The target is a rodent phospholipase A2, from a family of enzymes that hydrolyse phospholipids. The site spans helices and loops, mixing exposed hydrophobic side chains with charged ones.

Target sequence: MLLLLLLLLLLGPGPRLNEATRRSHVYKRGLLELAGTLDCVGPRSPVAYMNYGCYCGLGGHGDPRDAIDWCCHHHDCCYSRAQETGCSPKLDRYAWKCIDHRIQCGPAENKCQELLCKCDEELAYCLAGTEYHLKYLFYPSVLCEKDSPKCH

Starting minibinder, 69 residues: DKELILASMLENKRIIQEMIEELEEELEENANHDDDDDDDDDNEAIEKFLNMLRQHLQLIEQLIAAYQQ

Co-folded model of the target and the binder:
């Protein structure tokens, strides 16, 4: 029983469970750039997306609920592609500037910095063109379907 | 469903409180480090995000209280 639980924790799925098990580090430094880039473009505070729909916040599953949720699904896919090349999306930092509510990525020292800034930039611009629906704020994950759209 | 949304808000509150605690610890650690000038830019970003999280936590607590009436 205990050995099986340890194996499940070691083999466990997403980063959230592993981070919750460790407890000492929910916050990750790469989130500063994500929050900053979203705040640069607007139109709303980054915290508006921390628990929205099926995909905004901690990732998820199911059919995206609206345009905002689709933006978050695409961003999750972008991070997944970066992870497949060896990047650490929530830990890797990158240089960027906010100029007139537009993101200027760089200078990049490596491919990961370039990819991750691009992911966050695309999210910020995606969200800027959306309507916010309060009914999806704090959306219960149990209402999200098991299957997810494929990443492209 | 009111009960499912309340559970989602309580979990989000827990996560936000942990993030605030970790950011406050990082600011305290940076204040004790005497050779890192890059900390000023990082501390500004941390403070801004921390203020956003504190405001969000206040909203969550008000919404939870309203749902439990």
């Amino acid at each position: 029983m205990l050995l099986l639980l340890l194996l499940l924790l070691l083999l466990g799925p997403g980063p959230r469970l592993n981070e919750a098990t460790r407890r000492s580090h929910v916050y990750k430094r790469g989130l500063l750039e994500l929050a900053g880039t979203l705040d640069c473009v607007g139109p709303r505070s980054p915290v508006a997306y921390m628990n929205y729909g099926c995909y905004c916040g901690l990732g998820g599953h199911g059919d995206p609920r609206d345009a905002i949720d689709w933006c978050c699904h695409h961003h999750d896919c972008c991070y997944s592609r970066a992870q497949e090349t060896g990047c650490s999306p929530k830990l890797d930092r990158y240089a960027w500037k906010c100029i007139d509510h537009r993101i200027q990525c760089g200078p990049a020292e490596n491919k990961c910095q370039e990819l991750l800034c691009k992911c966050d930039e695309e999210l910020a611009y995606c969200l800027a063109g959306t309507e916010y629906h309060l009914k999806y704020l704090f959306y219960p994950s149990v209402l999200c379907e098991k299957d997810s759209p494929k990443c492209h | 469903d009111k009960e499912l949304i309340l559970a989602s808000m309580l979990e989000n509150k827990r996560i936000i409180q942990e993030m605030i605690e970790e950011l406050e610890e990082e600011l305290e650690e940076n204040a004790n480090h005497d050779d890192d000038d890059d900390d000023d830019d990082d501390n500004e970003a941390i403070e801004k995000f921390l203020n956003m999280l504190r405001q969000h936590l206040q909203l969550i607590e008000q919404l939870i209280a309203a749902y439990q009436q």

The binder's first helix runs from the target's Pro140 and Phe138, past Met50, to Arg29. Its second helix returns across the target's Leu32, Asp39 and Val47. All structures and outcomes here come from computed predictions of the interface, not from measurements. Each trial mutates the baseline, meaning the best design so far.

## Trial 1: Met52Tyr

Met52, in the binder's second helix, rests against the target's Asp39 and Pro46. How does the Met52Tyr variant bind compared with the baseline?

It is predicted to bind more weakly. Tyrosine keeps both partners, adds the target's Ala35 and Val47, and hydrogen bonds to Asp39. Elsewhere, binder His56 gains target Phe138, while binder Ile46 loses target Leu32. The bulkier ring may fit at the expense of packing further along the helix.

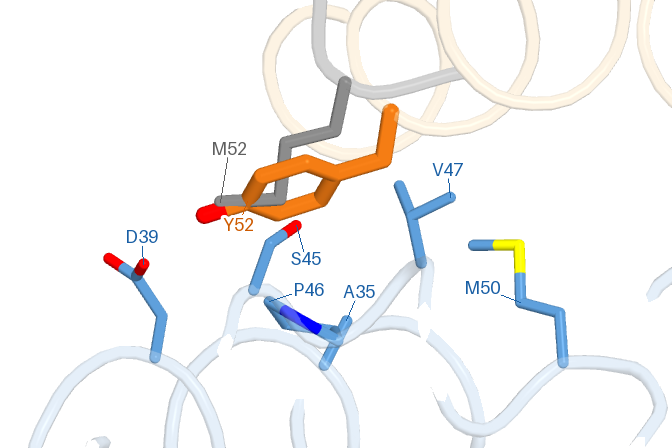
Met52Tyr, with the old side chain gray, the new one orange, and target residues including Ala35, Asp39, Pro46 and Val47 blue. Dashes in these pictures mark polar contacts in a single prediction; only those that persist from model to model count as bonds in the text.

## Trial 2: Glu26Gln

Glu26, in the first helix, forms a salt bridge with the target's Arg29. Would Glu26Gln strengthen the binder's grip?

No, the modelled grip weakens. Glutamine finds no lasting partner, the binder shifts, and its Glu18 and Glu22 lose hold of target Val26. Since glutamine is similar in size but neutral, the missing charge is the likely cause.

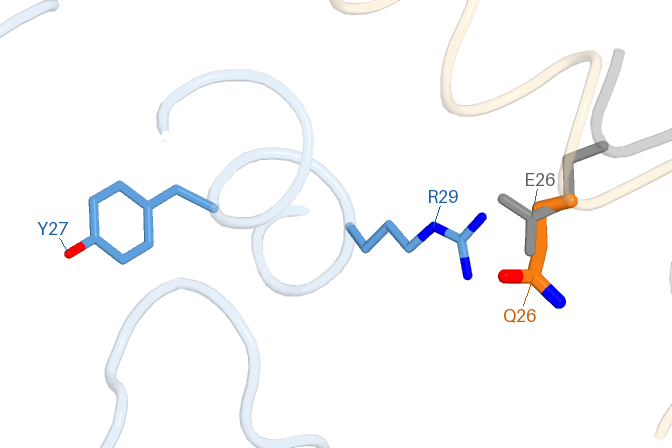
Glu26Gln with target Tyr27 and Arg29.

## Trial 3: Glu26Met

Glu26Met replaces the same partner of target Arg29 with a flexible, nonpolar side chain. What is the consequence for binding?

Predicted binding is reduced. Methionine lies against the target's His25 and Lys28, but the binder moves, and its Glu18 and Glu22 lose contacts around target His25 and Val26. The new packing apparently cannot replace the salt bridge.

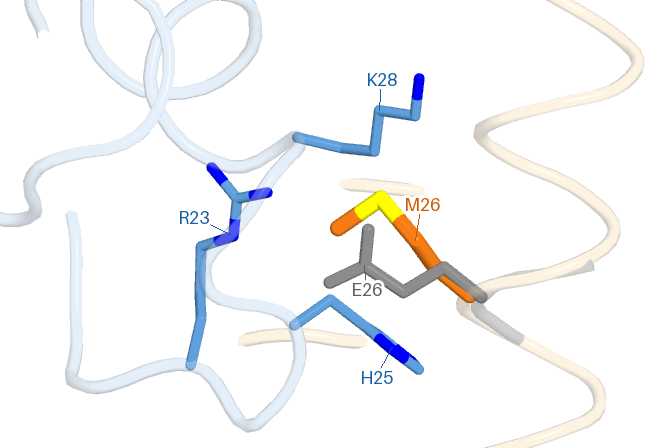
Glu26Met with target Arg23, His25 and Lys28, the old binder overlaid on the new pose.

## Trial 4: Ser8Gln

Ser8, in the first helix, sits against target Phe138 and hydrogen bonds to its backbone and to target Asn51. What's the likely effect of Ser8Gln?

A loss in binding is expected. Glutamine touches both residues and still bonds to Asn51, but the backbone bond disappears. Serine's short reach probably places its hydroxyl where it can serve both partners.

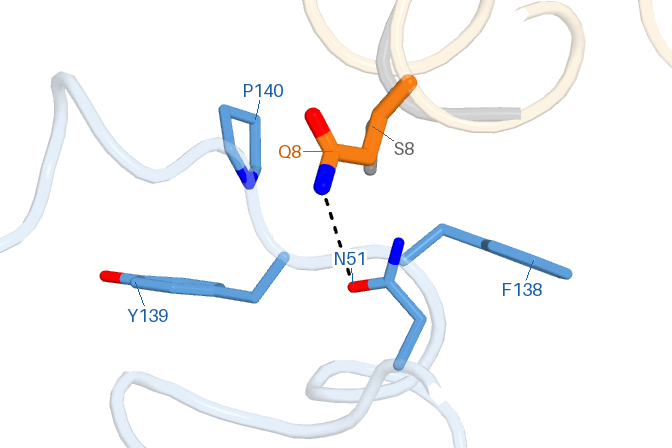
Ser8Gln with target Asn51, Phe138, Tyr139 and Pro140.

## Trial 5: Leu59Phe

Leu59, in the second helix, has no consistent contact with the target. Is Leu59Phe an upgrade?

Yes, a predicted upgrade, and it enters the baseline. Phenylalanine just grazes the target's Leu137. The larger ring may extend the hydrophobic interface toward that loop, though so light a contact is only a partial explanation.

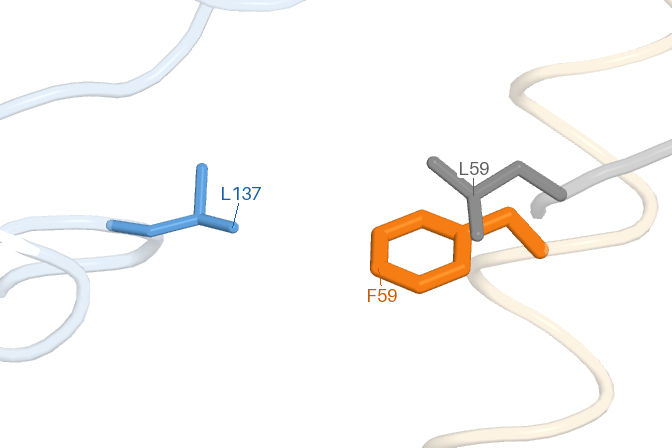
Leu59Phe with target Leu137.

## Trial 6: Glu29Ser

Glu29, in the first helix, brushes the target's Thr21 and Arg22. What outcome is expected from Glu29Ser?

Binding is expected to be comparable, so the baseline stays. Serine has no regular target partner, which suggests that the glutamate's fringe contacts contribute little.

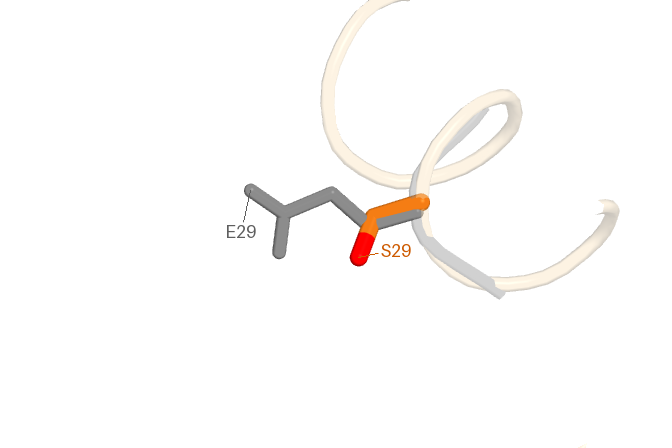
Glu29Ser, the old binder overlaid on the new pose, with no target residue near enough to draw.

## Trial 7: Asp42Arg

Asp42, in the second helix, forms salt bridges with the target's Arg29 and Arg93. How does the Asp42Arg variant bind compared with the baseline?

It is predicted to bind more tightly, and Arg42 joins Phe59 in the baseline. The binder repositions, with arginine bridging to the target's Glu33 and lying along Leu32 and Arg93. Binder Ala45 also meets Leu32. Arginine offers a long hydrocarbon stem as well as a charge, and the new packing and pairing seem to outweigh any repulsion from Arg93.

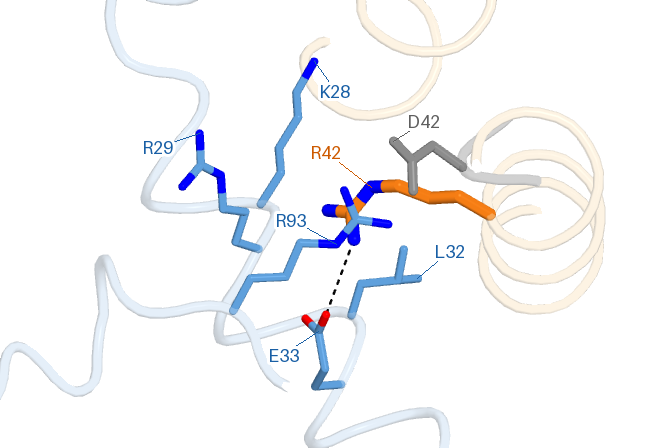
Asp42Arg with target Arg29, Leu32, Glu33 and Arg93.

## Trial 8: Glu22Val

In this baseline, the first helix's Glu22 only skims target Tyr27. Would Glu22Val strengthen the grip?

No, the computed grip weakens. The pose changes, leaving valine in faint contact with target Ser24. These contacts explain little, but valine's branching suits helices poorly, and losing a negative charge near target Lys28 may also matter.

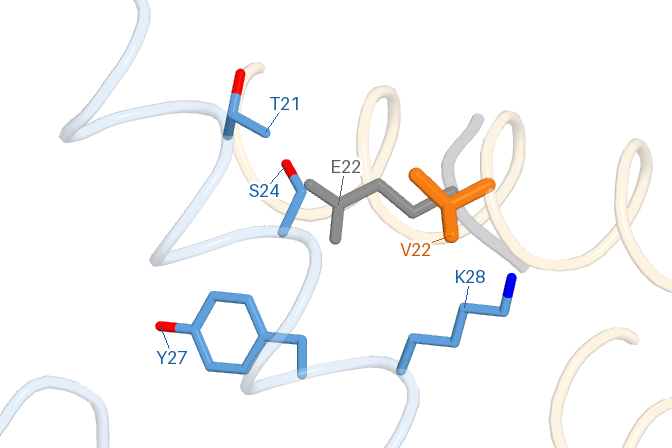
Glu22Val with target Thr21, Ser24, Tyr27 and Lys28.

## Trial 9: Asn12Tyr

Asn12, in the first helix, nestles against the target's Asn51 and Phe138. What does Asn12Tyr do to binding?

Predicted binding is greatly reduced. Tyrosine keeps both neighbours and reaches target Met50, but the binder is displaced. The ring is probably too large for this spot, so the added contact comes with a poorer overall fit.

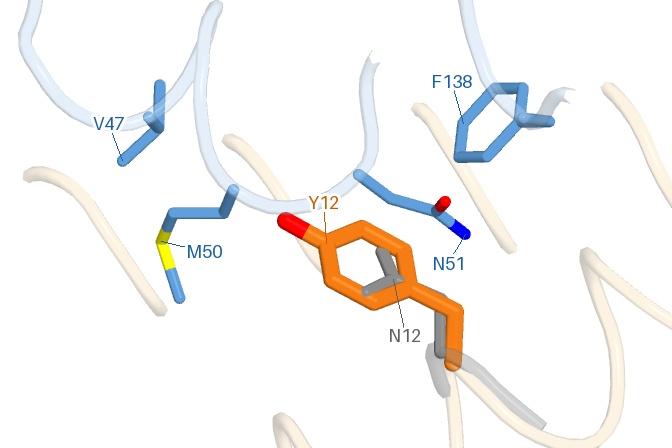
Asn12Tyr with target Met50, Asn51 and Phe138, the old binder overlaid on the new pose.

## Trial 10: Leu63Lys

Leu63, late in the second helix, lightly touches target Phe138. What's the likely effect of Leu63Lys?

No real change is predicted, and leucine stays. The binder shifts and lysine makes no sustained contact. This position probably lies at the rim, where a charged side chain can face water.

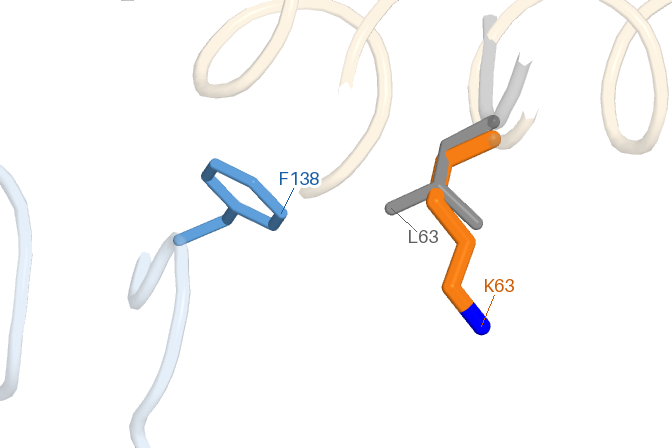
Leu63Lys with target Phe138.

## Trial 11: Met19Leu

Met19, in the first helix, leans on the target's Met50. Is Met19Leu an upgrade?

No, it is modelled as more of a sidegrade and is not kept. In an adjusted pose, leucine meets the target's Tyr27 and Leu31 instead. The two hydrophobic arrangements appear to be worth about the same.

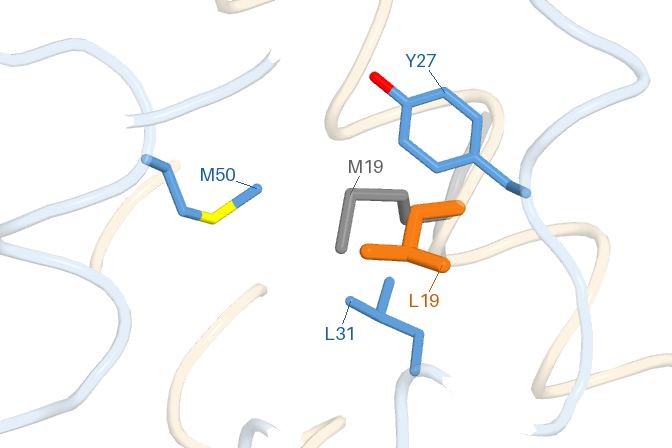
Met19Leu with target Tyr27, Leu31 and Met50.

## Trial 12: Lys48Glu

Lys48, in the second helix, forms a salt bridge with target Asp39. What outcome is expected from Lys48Glu?

Binding is expected to be impaired. Glutamate finds no stable partner on the target. Reversing the charge removes the attraction to Asp39 and may add repulsion, which plausibly accounts for the loss.

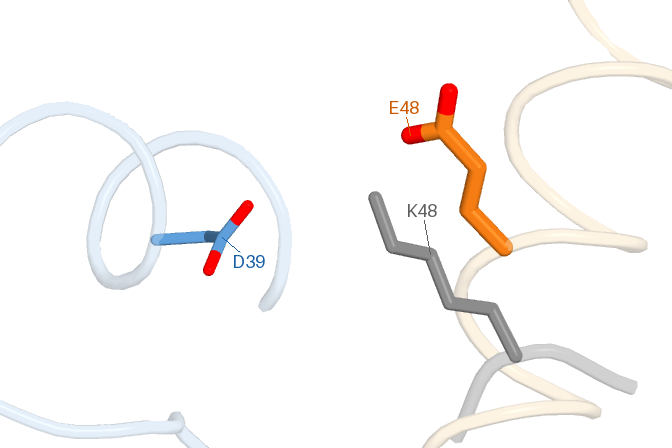
Lys48Glu with target Asp39.

## Trial 13: Glu26Arg

In the current baseline, binder Glu26 no longer holds a persistent target contact. How does the Glu26Arg variant bind by comparison?

It is predicted to bind far more weakly. The binder moves, and arginine grazes the target's Lys28 and Arg29, both positive. Together with the glutamine and methionine results, this suggests that negative charge here complements the basic patch even without a direct bridge, while positive charge is repelled.

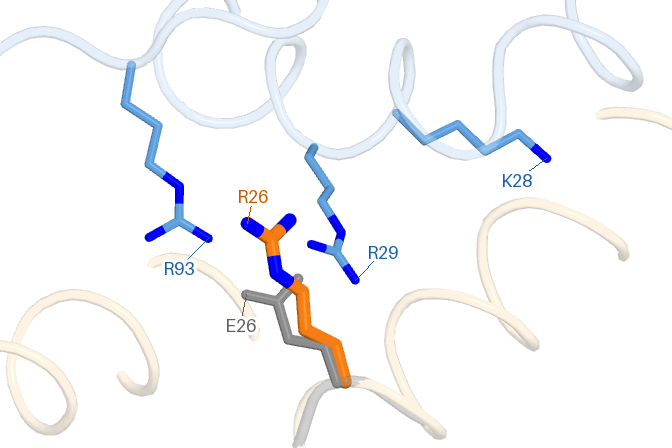
Glu26Arg with target Lys28, Arg29 and Arg93, the old binder overlaid on the new pose.

## Trial 14: Leu53Phe

Leu53, in the second helix, presses against target Met50. Would Leu53Phe strengthen the grip?

No, the modelled grip weakens sharply. Phenylalanine meets target Val47 instead of Met50, and the pose shifts. Binder Phe49 gains target Gly36, while binder Met52 trades target Asp39 for Val47. The ring likely crowds an already filled part of the interface, whereas the same exchange at position 59 seems to have room.

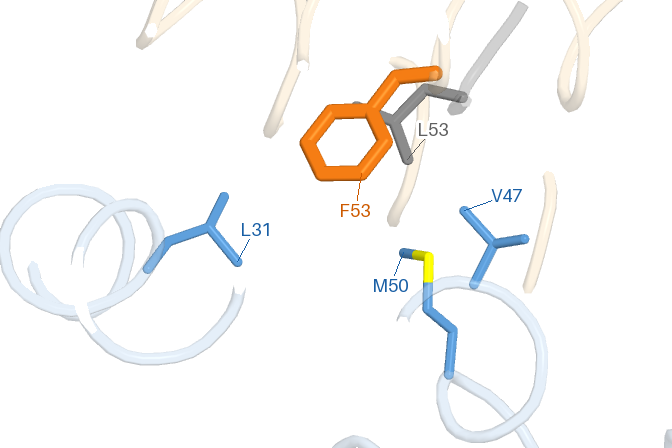
Leu53Phe with target Leu31, Val47 and Met50.

## Trial 15: Glu25Ala

Glu25, in the first helix, has no regular partner on the target. What is the consequence of Glu25Ala?

Computed binding is essentially unaltered, and the baseline stands. The pose moves, but alanine also stays free of the target, suggesting that this side chain contributes little.

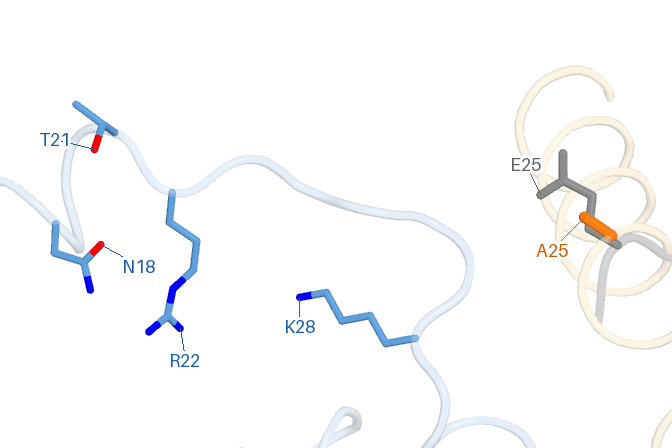
Glu25Ala with target Asn18, Thr21, Arg22 and Lys28.

## Trial 16: Phe59Tyr

Binder Phe59 now rests against the target's Leu137 and Phe138. What's the likely effect of adding a hydroxyl with Phe59Tyr?

No real change is expected, so phenylalanine remains. The binder shifts, and tyrosine only brushes Leu137. With leucine faring worse and the two rings about alike, an aromatic side chain may matter more than its exact contacts.

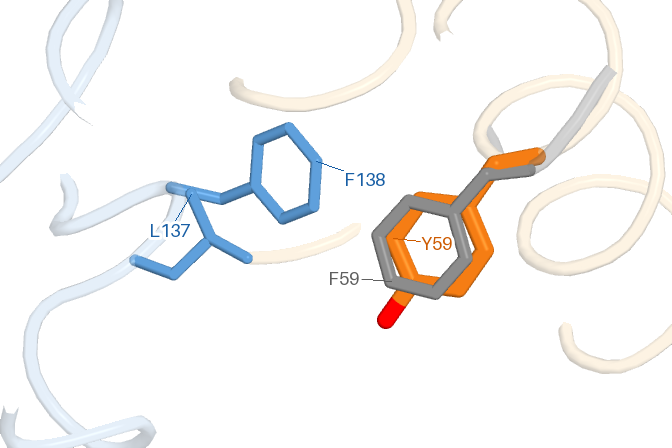
Phe59Tyr with target Leu137 and Phe138.

## Trial 17: His56Ile

His56, in the second helix, lies against target Val47. Is His56Ile an upgrade?

No, it is a large predicted downgrade. The variant cannot be placed reliably on the target, so there are no new contacts to interpret. Histidine's flat, polar ring may fit where branched isoleucine cannot, but that is conjecture.

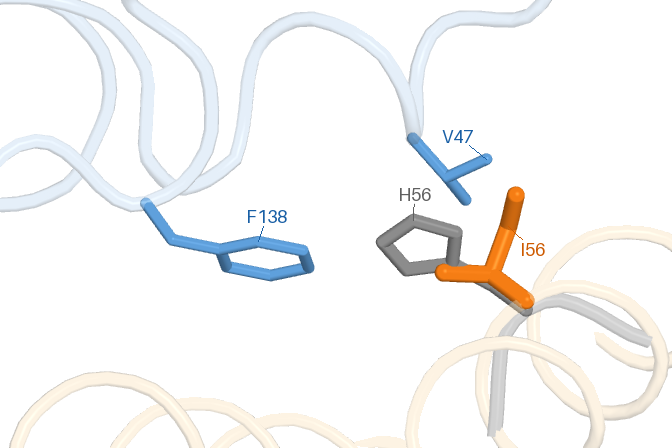
His56Ile with target Val47 and Phe138, the variant overlaid on the earlier design's pose.

## Trial 18: Glu25Asp

Glu25Asp keeps the charge but shortens a binder side chain that has no settled target contact. What outcome is expected?

Predicted binding is comparable, and glutamate stays. Aspartate likewise finds no partner, although the pose shifts and binder Leu4 picks up target Leu143. As with alanine, the position appears tolerant.

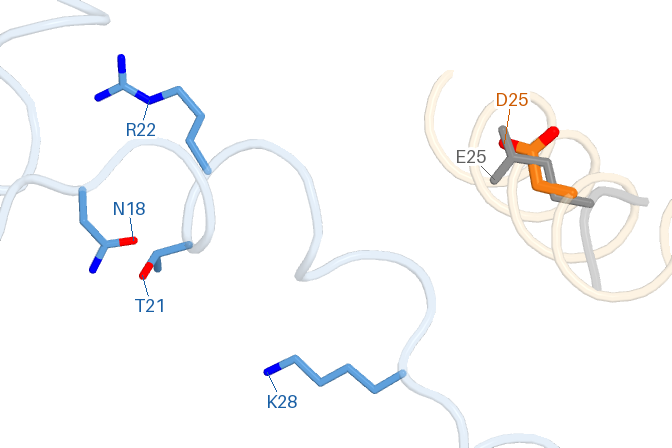
Glu25Asp with target Asn18, Thr21, Arg22 and Lys28.

## Trial 19: Asp38Glu

Asp38, in the acidic stretch early in the second helix, does not consistently reach the target. How does the Asp38Glu variant bind compared with the baseline?

It is predicted to bind much as the baseline does and is not adopted. Glutamate still makes no lasting contact, so the extra length probably changes little at the interface.

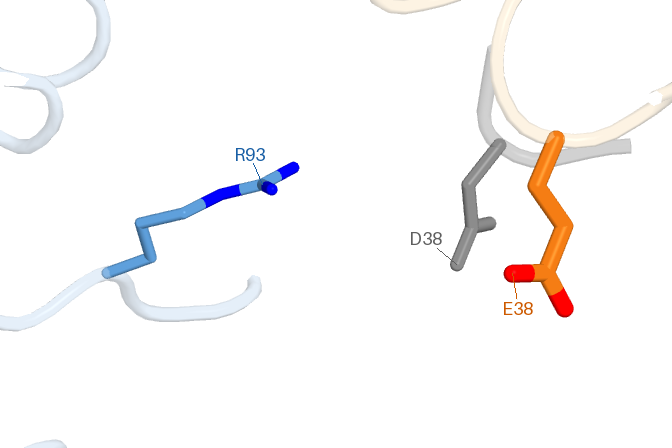
Asp38Glu with target Arg93.

## The resulting design

The best design carries Leu59Phe and Asp42Arg. Its interface is modelled with confidence, and its predicted binding is far better than that of the starting design.

Final sequence: DKELILASMLENKRIIQEMIEELEEELEENANHDDDDDDDDRNEAIEKFLNMLRQHLQFIEQLIAAYQQ

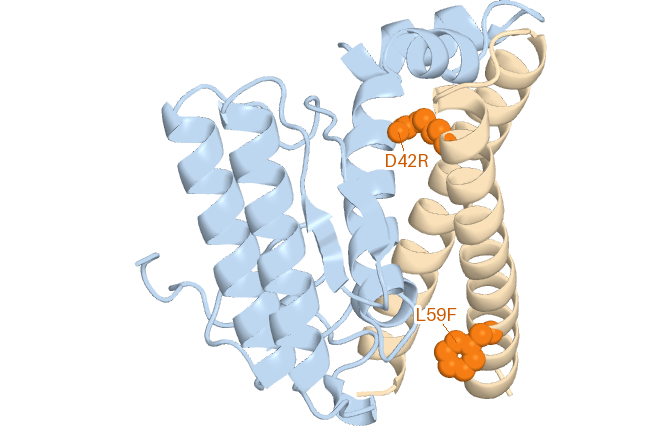
The whole final complex, with the target pale blue, the binder pale orange, and the side chains introduced by Asp42Arg and Leu59Phe as orange spheres.

## What this target wants

On the binder's first helix, the predictions favor compact polar side chains, Ser8 and Asn12, against the target's Asn51 and Phe138. Methionine or leucine serves at binder position 19, and glutamate is preferred at 22 and 26, near the target's basic Lys28 and Arg29.

On the second helix, they favor Arg42 against target Leu32 and Glu33, and positive Lys48 opposite target Asp39. The binder's Met52, Leu53 and His56 suit the hydrophobic surface formed by target Pro46, Val47 and Met50, while an aromatic ring at binder position 59 suits the target's Leu137 loop. Binder positions 25, 29, 38 and 63 tolerate the mutations tried.

The predictions argue against extra bulk at binder positions 8, 12, 52 and 53, isoleucine at 56, valine at 22, and giving up the charge at 26 or 48. Added contacts are a poor bargain when they appear to disturb the existing fit.